User: The target is the cell division protein BolA from Gammaproteobacteria: MDQATVTALLAAQLTECEIQVQGSGDRYDITVIGDIFAGKRPVQRQQLVYAALAEQIAAGAIHAVNIRTFTPEQWQDLS

The starting binder is this nanobody: EVQLLESGGGEVQPGGSLRLSCAASGSTISNYFMSWYRQAPGKQREWVSTILPDGSTLYAESVKGRFTISRDNAKNTLYLQMSSLRAEDTAVYYCARYELPGPRVIVKRTYWGQGTLVTVKP

Where do they meet?

Model: Numbering runs sequentially along each chain. Binder F33, W47, L52, L58 and Y98 cover a target helix bearing A4, A8, A11 and A12, while CDR3 follows the neighbouring target loop and strand, from T15 to Q20. All structures and binding effects here are computed, not measured. The starting design is the first reference.

User: Does the L58Y, Y98W, P103A, K108N variant enhance binding?

Model: No, predicted binding falls sharply. In the reference, these positions touch target Q3, T7, A8, L9, A11 and E16. The variant cannot be placed reliably, so the cause is unclear.

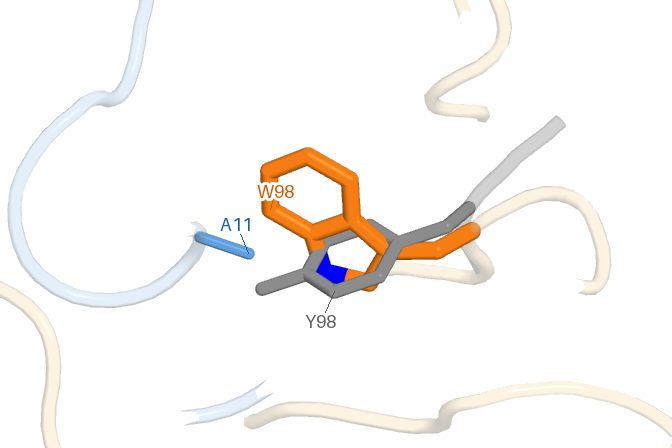
Y98W near target A11, overlaid on the reference pose, with the old side chain gray, the new orange and the target blue. Each close-up shows one of several predicted models, with close polar atoms joined by dashes; a bond that most other predictions lack is treated as absent in the text.

User: Would Y98H, V105L, R109G and T110V hurt the binder's grip?

Model: No, they should improve it, and this becomes the reference. H98 still meets target A11, L105 trades target T7 and I19 for Q3 and A4, and G109 grazes the target loop. V110 gains packing against target T15, which may help, though no mutation is isolated.

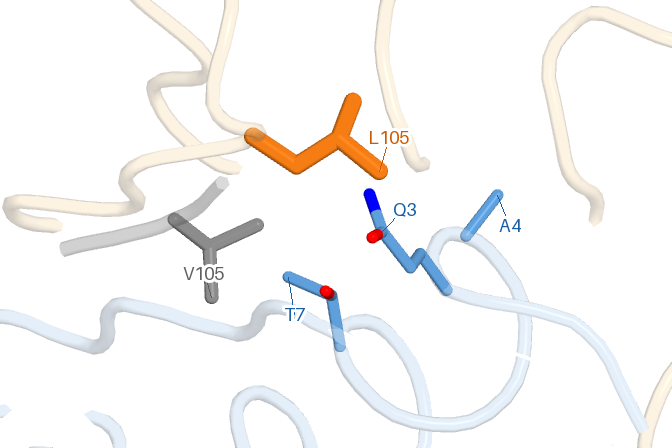
V105L near target Q3, A4 and T7, with the old binder overlaid on the new pose.

User: Are F33I, L52S, R104P and G109D likely to strengthen binding?

Model: No, they are predicted to weaken it greatly, leaving no dependable pose. Binder F33 and L52 cover the target helix in the reference, so shrinking both may expose it. Proline could also distort CDR3.

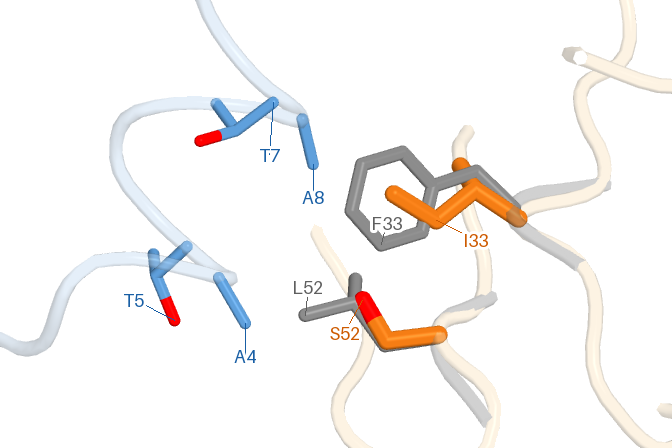
F33I and L52S near target A4, T7 and A8, overlaid on the reference pose.

User: Does P101E enhance binding?

Model: Yes, predicted binding rises greatly, making this the reference. Neither proline nor glutamate at this CDR3 position steadily touches the target. However, binder V107 gains packing against target I19, and binder K108 forms a salt bridge with target E18. Removing a rigid proline may let the loop settle better along the strand.

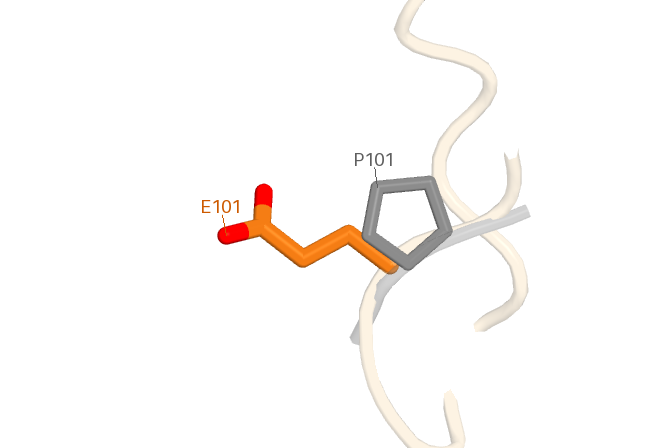
P101E, with no target residue close enough to draw.

User: Would F33L, L105I, I106Y and V110W hurt the grip?

Model: Yes, the modelled grip is much weaker, and the pose shifts. L33 loses target T7 and Y106 loses target E18, while I105 and W110 find new partners. The bulky tryptophan reaches target A11, which binder H98 no longer covers, so the new contacts may come at the expense of better ones.

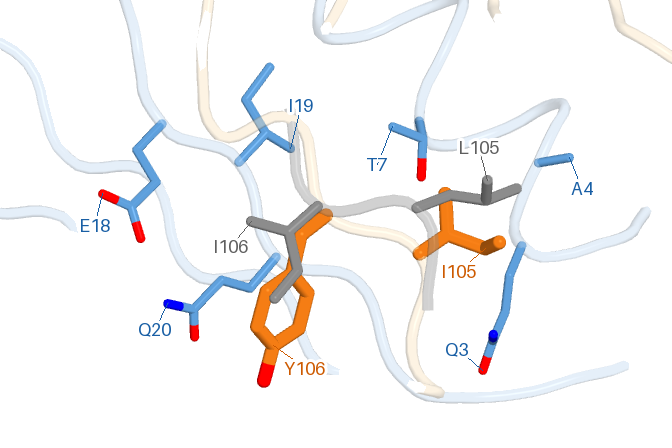
L105I and I106Y near target Q3, A4, T7, E18 and Q20.

User: Is the L52H, L58Y, V107W, K108N variant likely to bind more strongly?

Model: No, it is expected to bind far more weakly, and its placement is uncertain. Neutral asparagine cannot keep the salt bridge to target E18, and tryptophan may overfill the space between target A11 and I19.

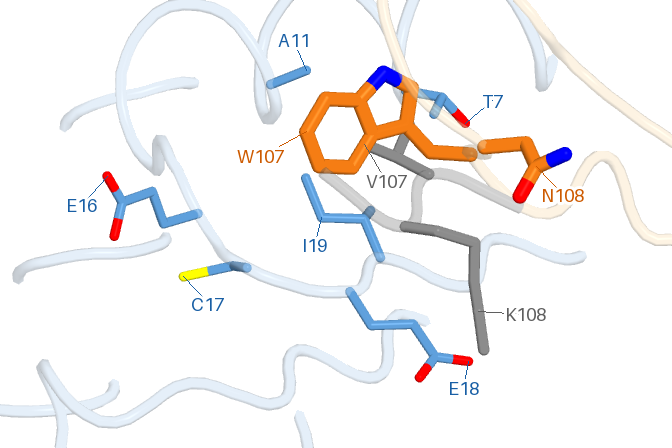
V107W and K108N near target A11, E18 and I19.

User: Do Y32H and P53H enhance binding?

Model: Yes, predicted binding improves, and both join the reference. Position 32 in CDR1 has no steady contact before or after, while H53 in CDR2 now brushes target A4. Binder D54 also no longer sits close to target D2, possibly easing repulsion. Either mutation could be responsible.

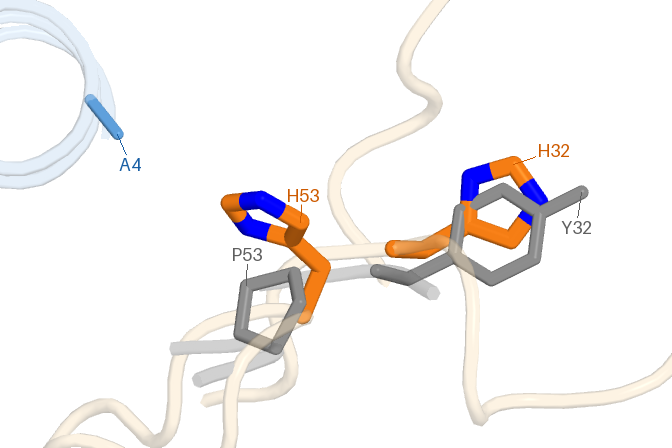
P53H and Y32H, shown with target A4.

User: Would H53I and V107I hurt the grip?

Model: Yes, they are predicted to weaken it. I53 loses the light touch on target A4. I107 keeps target A11 and I19, including the backbone hydrogen bond, and adds T7. That extra contact might be crowding, but the two effects cannot be separated.

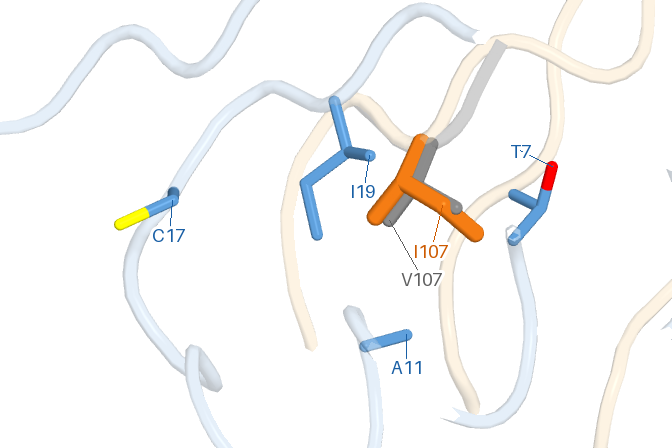
V107I near target T7, A11 and I19.

User: Is L52N likely to strengthen binding?

Model: No, computed binding weakens. This CDR2 leucine rests against target A4 and A8, which asparagine only skims, and binder L58 loses target T5 too. A polar amide is probably a poor partner for alanine methyl groups.

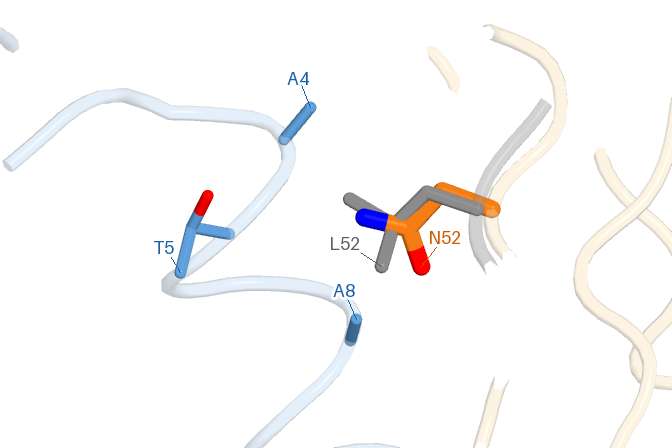
L52N near target A4, T5 and A8.

User: Does G109R enhance binding?

Model: No, predicted binding is about the same, so the reference keeps glycine. G109 only grazes target C17, and arginine makes no lasting contact. Since this restores the starting residue, R109G probably contributes little to the earlier gain.

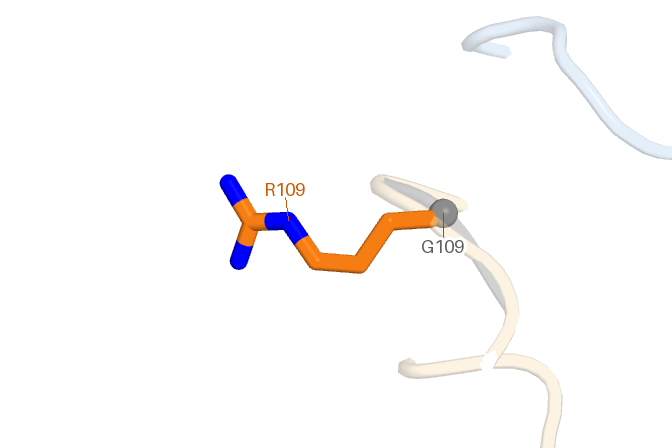
G109R, with no target residue near enough to show.

User: Would I106S and V107L hurt the grip?

Model: Yes, the predicted loss is large. I106 lies across target E18 and Q20, whereas little serine scarcely reaches the strand. L107 retains valine's partners, but binder V110 loses target T15. Lost packing, a poorer fit for leucine, or both may be responsible.

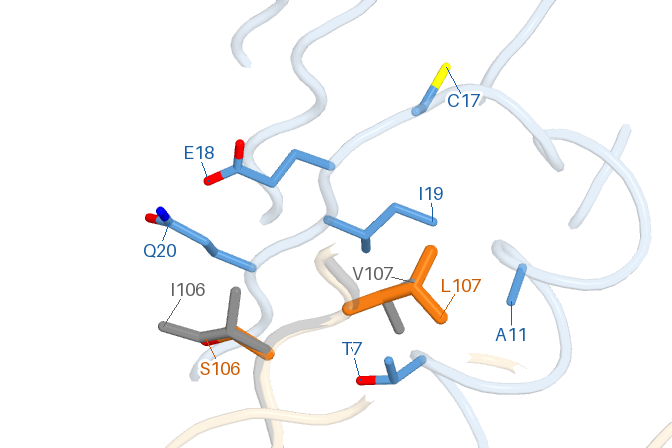
V107L and I106S near target A11, E18, I19 and Q20.

User: Are L52E and H98A likely to strengthen binding?

Model: No, modelled binding is far weaker, with no trustworthy pose. Glutamate brings a charge to where leucine covers target A4 and A8, and alanine removes the ring resting on target A11. Both plausibly undermine the hold on the helix.

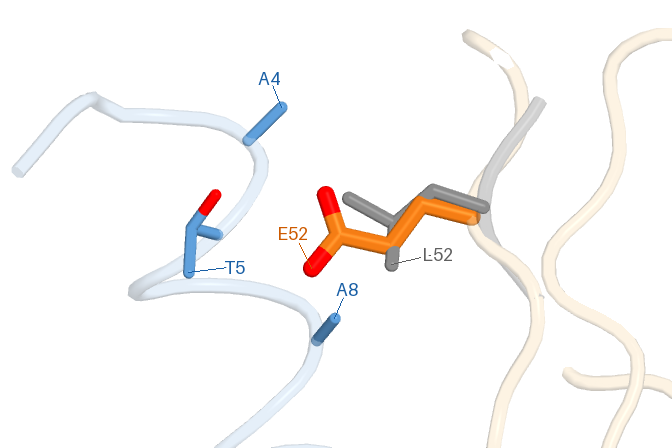
L52E near target A4, T5 and A8, overlaid on the reference pose.

User: Does the F33Y, H53F, L58G, I106L variant enhance binding?

Model: No, predicted binding drops steeply, and no clear arrangement emerges. Glycine removes the side chain covering target T5 and L9, while tyrosine adds a hydroxyl to the ring against target T7 and A8. Either could hurt, as could the other two mutations.

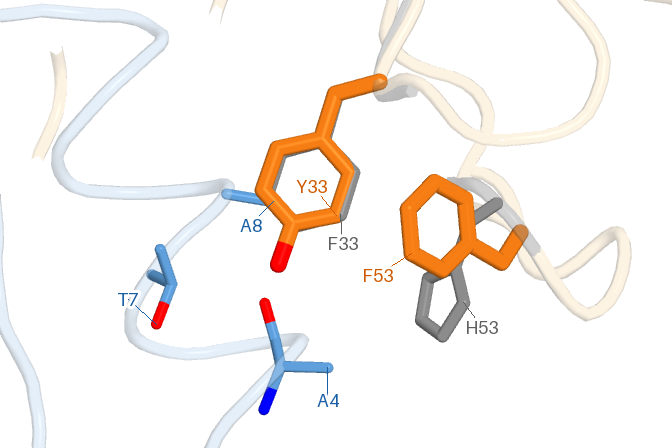
F33Y and H53F near target A4, T7 and A8, overlaid on the reference pose.

User: Would T50Y, H98Y, K108R and G109Q hurt the grip?

Model: Yes, it is expected to weaken greatly. Binder T50 lightly touches target A8 and A12, where tyrosine may not fit. Arginine keeps the charge that pairs with target E18, but without a reliable pose the salt bridge's fate is unknown.

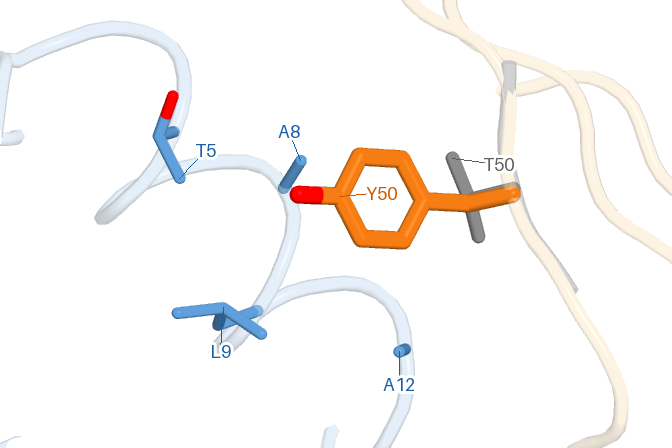
T50Y near target A8, L9 and A12, overlaid on the reference pose.

User: Is I106T likely to strengthen binding?

Model: No, it is predicted to be roughly neutral, so isoleucine stays. Threonine keeps the contact with target E18 and loses Q20, suggesting the latter is dispensable. Both side chains branch at the beta carbon, which suits an extended backbone.

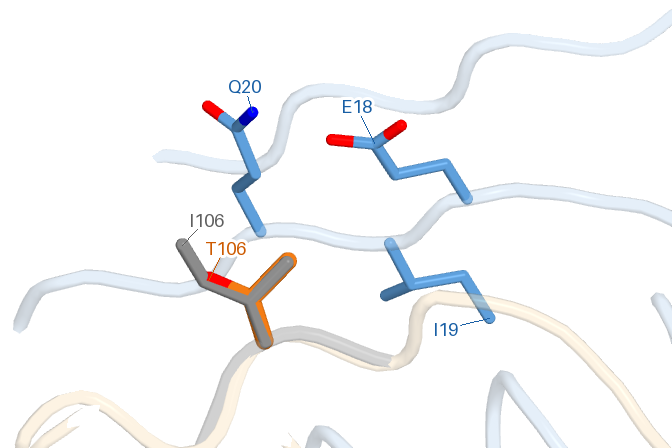
I106T near target E18, I19 and Q20.

User: Do L105R and V110I enhance binding?

Model: No, computed binding hardly changes, and neither is kept. L105 only brushes target A4 and T7, and arginine still brushes T7. I110 covers target T15 as valine does, so little seems gained or lost.

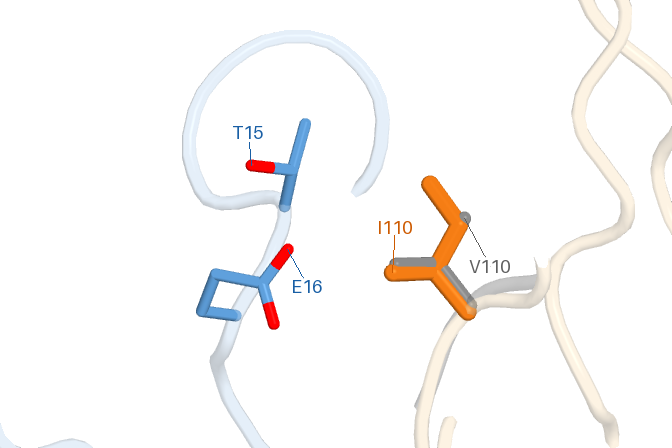
V110I near target T15 and E16.

User: Which design is best overall?

Model: The one carrying Y32H, P53H, Y98H, P101E, V105L, R109G and T110V. It has a confidently modelled interface and is predicted to bind far better than the start.

Its sequence is: EVQLLESGGGEVQPGGSLRLSCAASGSTISNHFMSWYRQAPGKQREWVSTILHDGSTLYAESVKGRFTISRDNAKNTLYLQMSSLRAEDTAVYYCARHELEGPRLIVKGVYWGQGTLVTVKP

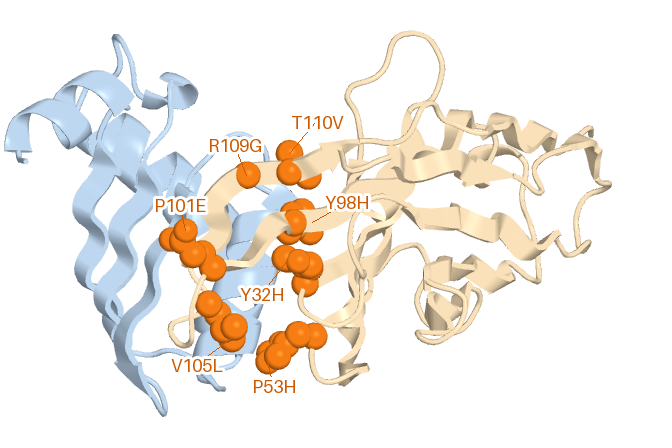
The whole final complex, with the target pale blue, the binder pale orange and side chains that differ from the start as orange spheres.

User: What does this target want from a binder?

Model: The predictions favor close, largely nonpolar cover for its alanine-rich helix. Binder F33 meets target T7 and A8, binder L52 meets A4 and A8, and binder L58 meets T5 and L9. The rings of binder H98, Y37 and W47 cover target A11 and A12. The evidence is clearest for leucine at 52.

Along the strand, they favor a beta-branched residue at binder 106, a compact valine at 107 whose backbone bonds to target I19, and a lysine at 108 paired with target E18. Valine or isoleucine at binder 110 covers target T15. Glutamate is strongly preferred to proline at binder 101, apparently indirectly, while 105 and 109 seem tolerant.

They disfavor polar replacements for binder L52. Less certainly, because those mutations come in groups, they also disfavor extra bulk at binder 50 or 107, replacing F33 or L58, and losing the positive charge at 108.